Engineer: Here is a nanobody against a phage tail assembly protein from Streptomycetaceae, with residues numbered sequentially along each chain.

Target: MAKLNVADLRSEAATRYAALELETEDGRTIVLRNLLRLDDAARKTAQALLGAFAKKASGKGGKGKESTDDLAELDAQERAITDFLLLVADDTEALRDLLADFDLALKMALVEHWTEATQPGEAQRSAS

Starting design: QVQLQESGGGLVQPGGSLRLSCAASGSITSRNAVGWYRQAPGKQREPVAISFGRGLLWYAEPVKGRFTISRDNAQNKVYLQMNSLKPEDTAVYYCWLRRFSSLFGSWGQGTQVTVSS

Modelled complex:
Amino acid sequence: MAKLNVADLRSEAATRYAALELETEDGRTIVLRNLLRLDDAARKTAQALLGAFAKKASGKGGKGKESTDDLAELDAQERAITDFLLLVADDTEALRDLLADFDLALKMALVEHWTEATQPGEAQRSAS
Amino acid sequence: QVQLQESGGGLVQPGGSLRLSCAASGSITSRNAVGWYRQAPGKQREPVAISFGRGLLWYAEPVKGRFTISRDNAQNKVYLQMNSLKPEDTAVYYCWLRRFSSLFGSWGQGTQVTVSS
């Protein structure tokens, strides 16, 4: 007979679905959560933000894209990245203040680290 | 500049399955977003399924539960398993790859998928 304690299950989930801990220069810690630790509403919002990014990354659909469209697309991508990071943060206001000083390169680097820390690594190898 | 080549398209009956493959001429890493877009006649190209990074997946609502994206970074391949196909899935399907540091992604030539009895 198998026995499972709910408290142990909660502890296992916290370890298995790790977050990224971001230490600020003034010594605070901001936690960027794993998507599986968000509630259903937040996960739906995260999926919507990913979809919006995907749609803007495909271009506007038609041909005839002009040079100013490139800058607008970059701004939209930066906004989507920012909104996504704020969504997963435990302290949204602390992260907002920090990101005010970040350029796009730093925001993208943070998303890359978040993805590496919080997403399973085995899924891509199973496709071979 | 990465070149992408799709394969696996064709004609299939409703309810059938197809598996699309995409071969990349350069490395695909866990930091690249890769995915599939489609364009039906007279419509704008739209995202279908995207893998962000190591395993953050996104699917368009009409394909959730029926399509599965996967990738093999070691072999520089991306796949789309399409099950329970419907006539409205008829489109040219494009492989797409983007590095986070790049302004734009790379597109394949496209492969036609036709779902018709």

How does it sit?

Analyst: Every structure and binding outcome here comes from computation, with no experimental measurement behind it. The binder's CDR2 lies along the target helix running through Gln47, Leu50 and Ala54, with framework residues covering its far end near Ser58. CDR3 reaches target Phe53, Gln77 and Val111, while CDR1 meets target Glu116.

Engineer: What does W58T do in CDR2?

Analyst: Binder Trp58 lies against target Leu50 and Gly51 and hydrogen-bonds to the backbone of Gln47. With threonine, the modelled interaction gets much weaker, and no reliable pose emerges. Glycine leaves the helix surface exposed, so a broad ring probably covers it in a way a short side chain cannot.

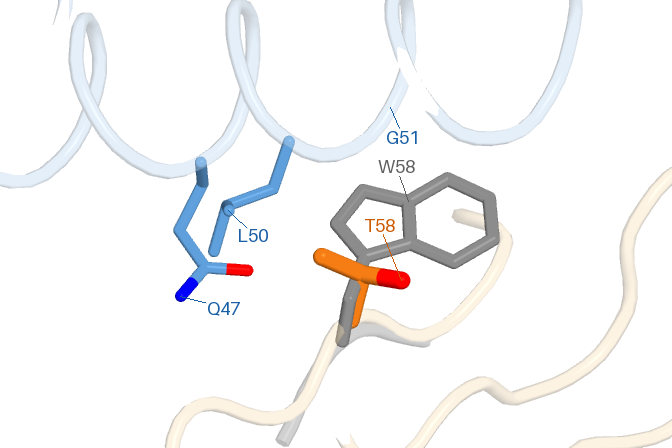
W58T laid onto the earlier pose beside Gln47, Leu50 and Gly51, with the old side chain gray, the new one orange and target residues blue. Each close-up shows one of several predicted models, with close polar atoms joined by dashes; only those that persist from model to model count as bonds in the text.

Engineer: And L56Y, in the same loop?

Analyst: Binder Leu56 rests on target Leu50. Tyrosine is strongly disfavored by the calculation. There is no trustworthy pose to inspect, but its rigid ring may be too bulky here.

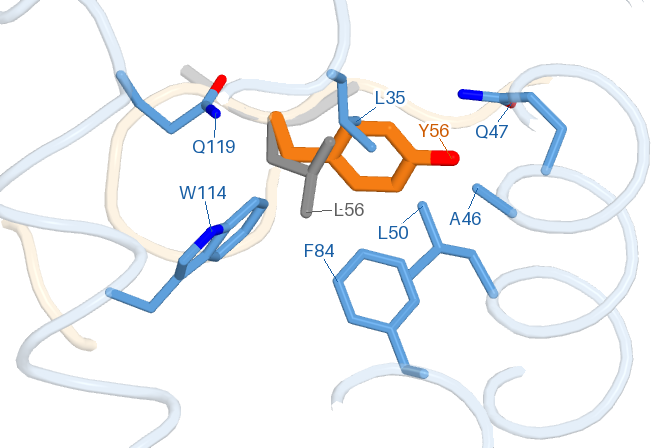
L56Y laid onto the earlier pose, near target Leu35, Ala46, Gln47 and Leu50.

Engineer: What about its neighbor, with G55Y?

Analyst: Binder Gly55 only grazes target Gln119. This mutation is predicted to strengthen binding and is carried forward. Tyr55 leans on target Leu36, and its backbone hydrogen-bonds to Gln119. The pose shifts too: binder Arg54 meets target Gly121, and binder Phe100 trades Val111 for Thr115. Covering a hydrophobic leucine plausibly helps, though the shift may contribute.

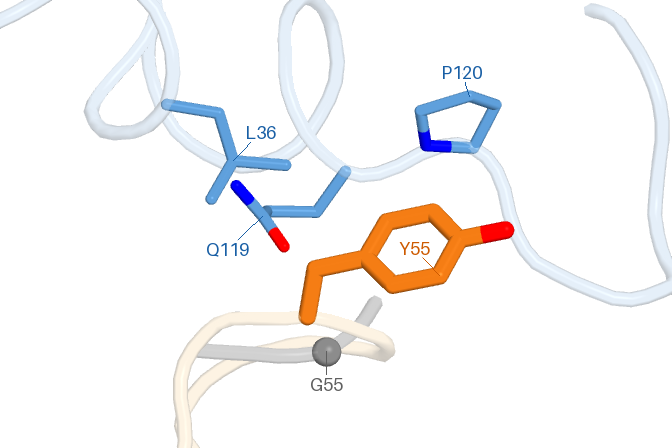
G55Y with the old binder laid onto the new pose, near target Leu36, Gln119 and Pro120.

Engineer: With Tyr55 in place, how does W58N fare?

Analyst: Binder Trp58 now covers target Gln47, Leu50 and Gly51. Asparagine is predicted to destabilize the complex greatly, and the binder has no dependable placement. Like threonine, it is small and polar, which suggests that hydrogen-bonding ability cannot replace the ring's surface.

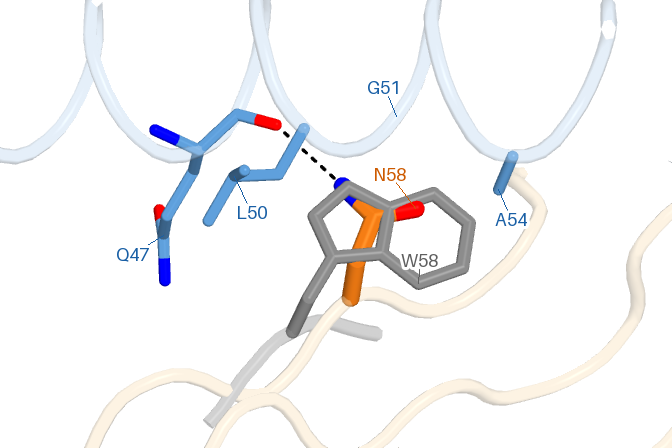
W58N beside target Gln47, Leu50, Gly51 and Ala54.

Engineer: Over in CDR1, what happens with R31H?

Analyst: Binder Arg31 touches target Glu112 and forms a salt bridge with Glu116. The modelled interaction gets stronger, making this the best design so far. His31 lies against both glutamates and Thr115, without the salt bridge. Binder Ile50 gains target Leu50, and binder Leu56 gains Ala46 and Gln47, although some contacts go, including Tyr55's hydrogen bond. Removing the long arginine may let CDR2 settle against its helix.

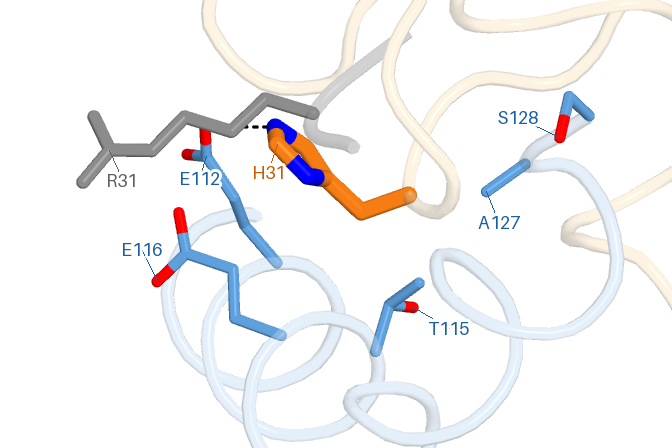
R31H beside target Glu112, Thr115 and Glu116.

Engineer: F100Y adds a hydroxyl in CDR3. What follows?

Analyst: Binder Phe100 nestles among target Phe53, Met108 and Val111. The mutation is computed to be unfavorable, and Tyr100 merely brushes Met108. These nonpolar side chains offer a hydroxyl no good partner, which probably keeps the ring from seating.

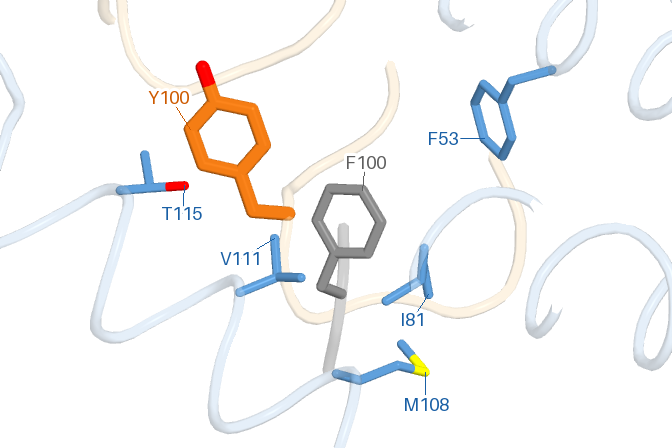
F100Y among target Phe53, Ile81, Met108, Val111 and Thr115.

Engineer: Does S30N in CDR1 change anything?

Analyst: Binder Ser30 makes only glancing contact with target Thr115 and Gln119. Predicted binding stays about level, so serine remains. Asn30 reaches target Glu122, but that loop contact probably lies too far toward the rim to matter.

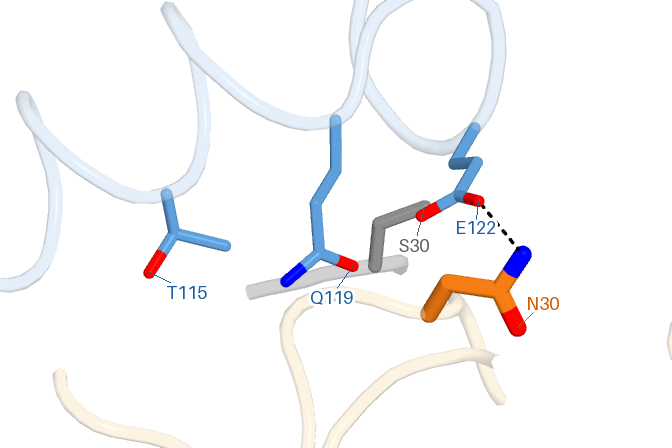
S30N near target Thr115, Gln119 and Glu122.

Engineer: R54G removes a CDR2 side chain altogether. How does that go?

Analyst: Binder Arg54 hydrogen-bonds to target Gln119 through its backbone. The calculation has no real preference, and the mutation is not kept. Gly54 makes no lasting contact, while binder Phe52 gains target Leu35, Leu56 gains Phe84, and Phe100's backbone bonds to Gln77. Either these compensate or the arginine contributes little.

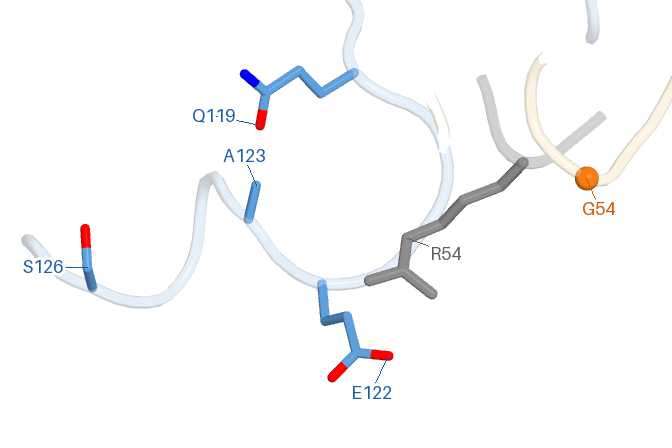
R54G near target Gln119, Glu122, Ala123 and Ser126.

Engineer: And F52Y, also in CDR2?

Analyst: Binder Phe52 sits among target Leu50, Phe84, Val111 and Trp114. The modelled interaction is essentially unchanged, so phenylalanine stays. Tyr52 keeps Leu50 and hydrogen-bonds to Thr115, while binder Arg99 gains a salt bridge with target Glu112. This hydroxyl finds a partner, and the new polar contacts may offset the lost hydrophobic ones.

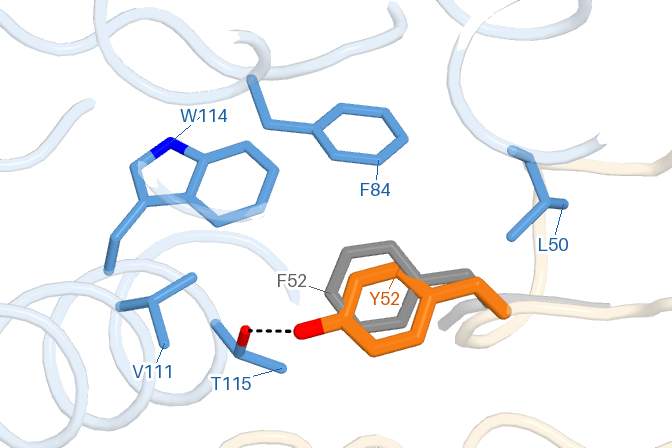
F52Y among target Leu50, Phe84, Val111, Trp114 and Thr115.

Engineer: What does L56Y do now that the design carries Tyr55 and His31?

Analyst: Binder Leu56 here fits against target Ala46, Gln47 and Leu50. The step is predicted to weaken binding sharply. Tyr56 instead meets target Leu35, Arg43 and Ala46, hydrogen-bonding to the Leu35 backbone. CDR3 gains hydrogen bonds, but binder Arg98 loses its bond to target Gln77. Taken with the earlier result, this suggests that the ring cannot fit leucine's place beside target Leu50.

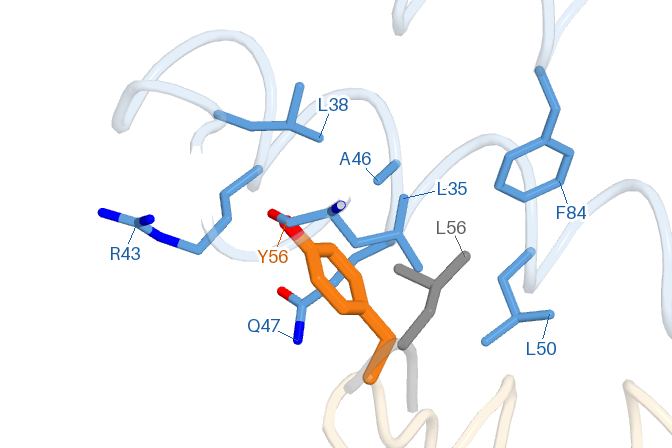
L56Y among target Leu35, Arg43, Ala46, Gln47 and Leu50.

Engineer: How about R54N?

Analyst: Binder Arg54 still has its backbone bond to target Gln119. Asparagine is computed to be roughly neutral and is not adopted. It touches target Gly121 and hydrogen-bonds to its backbone. Binder Arg98 and Arg99 gain salt bridges, while His31 and Trp96 lose contacts. With glycine also tolerated, this position seems undemanding.

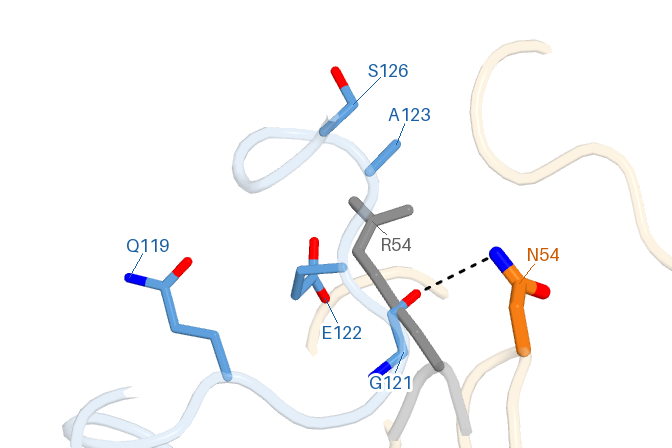
R54N near target Gln119, Gly121 and Glu122.

Engineer: What does the larger ring of H31Y do?

Analyst: Binder His31 rests on target Glu112, Thr115 and Glu116. Predicted binding hardly moves, so histidine stays. Tyr31 has no persistent target contact, and binder Trp58 picks up target Gln47. Histidine's own contacts therefore look dispensable.

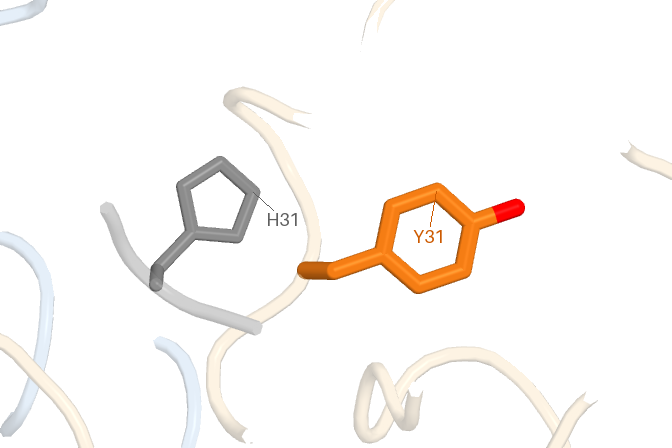
H31Y with the old binder laid onto the new pose, where no target residue is close enough to be drawn.

Engineer: And F100Q?

Analyst: This replaces the binder ring lodged among target Phe53, Met108 and Val111. Glutamine is disfavored by the calculation. It contacts target Glu112 instead, and binder Ile50 and Leu56 lose contacts along the helix bearing target Leu50. As with tyrosine, a polar group seems poorly suited to this hydrophobic patch.

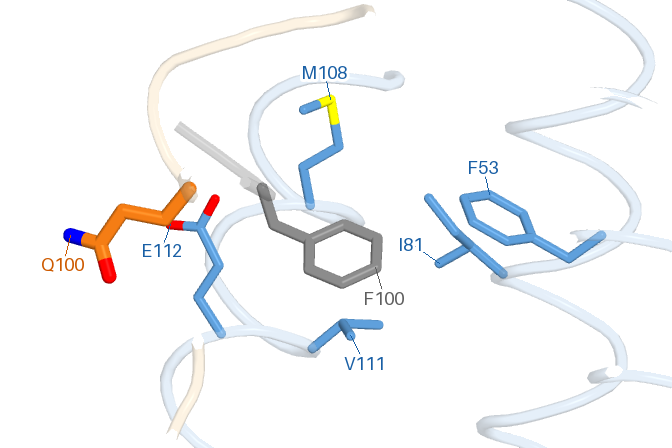
F100Q among target Phe53, Met108, Val111 and Glu112.

Engineer: What comes of H31T?

Analyst: Binder His31 is still against target Glu112, Thr115 and Glu116. The modelled interaction holds about steady, and the mutation is not kept. Thr31 touches the same residues, while binder Phe104 loses target Leu74. Since histidine, tyrosine and threonine fare alike, the earlier gain probably owes more to removing arginine than to adding histidine.

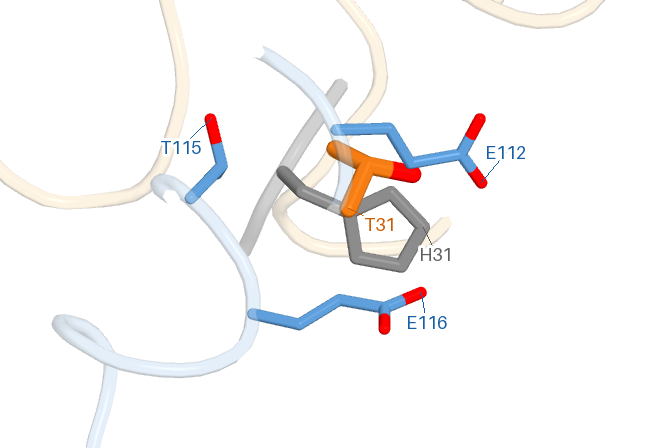
H31T beside target Glu112, Thr115 and Glu116.

Engineer: What about A33M in CDR1?

Analyst: Binder Ala33 has no consistent contact with the target. Methionine is predicted to stabilize the complex, giving a new best design so far. Met33 reaches target Leu50 and Phe53, and its flexible, nonpolar chain probably fills space that alanine leaves empty. Binder Leu56 also gains target Phe84 and Arg98 forms a salt bridge with Glu73, while His31, Trp96 and Phe104 each give up contact.

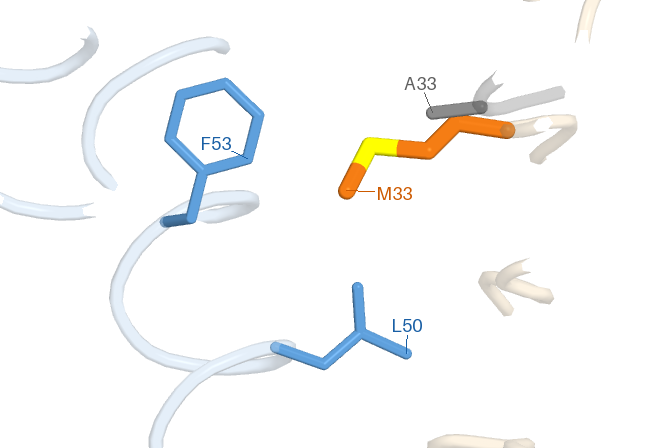
A33M beside target Leu50 and Phe53.

Engineer: And trimming CDR2 with I50V?

Analyst: Binder Ile50 lies on target Leu50 and Ala54. The step makes little difference to predicted binding, so isoleucine stays. Val50 keeps both contacts, suggesting that either branched, nonpolar side chain is enough.

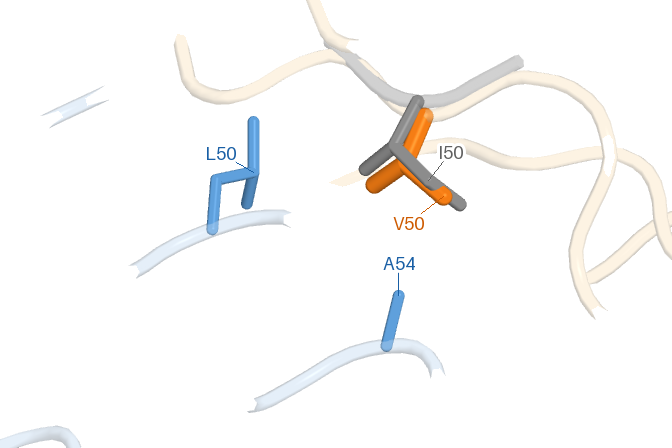
I50V beside target Leu50 and Ala54.

Engineer: Which design comes out best overall?

Analyst: The one carrying G55Y, R31H and A33M. Its modelled interaction is much stronger than the starting design's, and its interface is predicted with confidence.

Final design: QVQLQESGGGLVQPGGSLRLSCAASGSITSHNMVGWYRQAPGKQREPVAISFGRYLLWYAEPVKGRFTISRDNAQNKVYLQMNSLKPEDTAVYYCWLRRFSSLFGSWGQGTQVTVSS

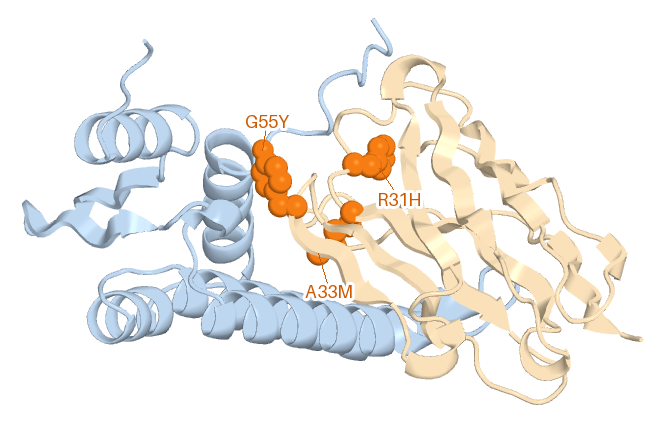
The whole final complex, with the target pale blue, the binder pale orange and the side chains that differ from the start as orange spheres.

Engineer: So what does this target want from a binder?

Analyst: The predictions favor hydrophobic coverage around target Leu50 and Phe53. On the binder, that means tryptophan's broad ring at 58, a compact leucine at 56, a nonpolar phenylalanine at 100 and methionine reaching in from 33. Tyrosine at 55 extends the coverage to target Leu36. Binder position 52 accepts phenylalanine or tyrosine, and 50 accepts isoleucine or valine.

Around that core, binder Arg98 and Arg99 pair with target Glu73 and Glu112, and framework residues lie against target Ala54 and Ser58, though no step tests them. Binder positions 30 and 54 tolerate the changes tried, and 31 does about equally well with histidine, threonine or tyrosine.

The predictions argue against small polar residues at binder position 58, tyrosine at 56, polar groups at 100 and arginine at 31. They favor a close hydrophobic fit over extra hydrogen bonds or salt bridges at the rim.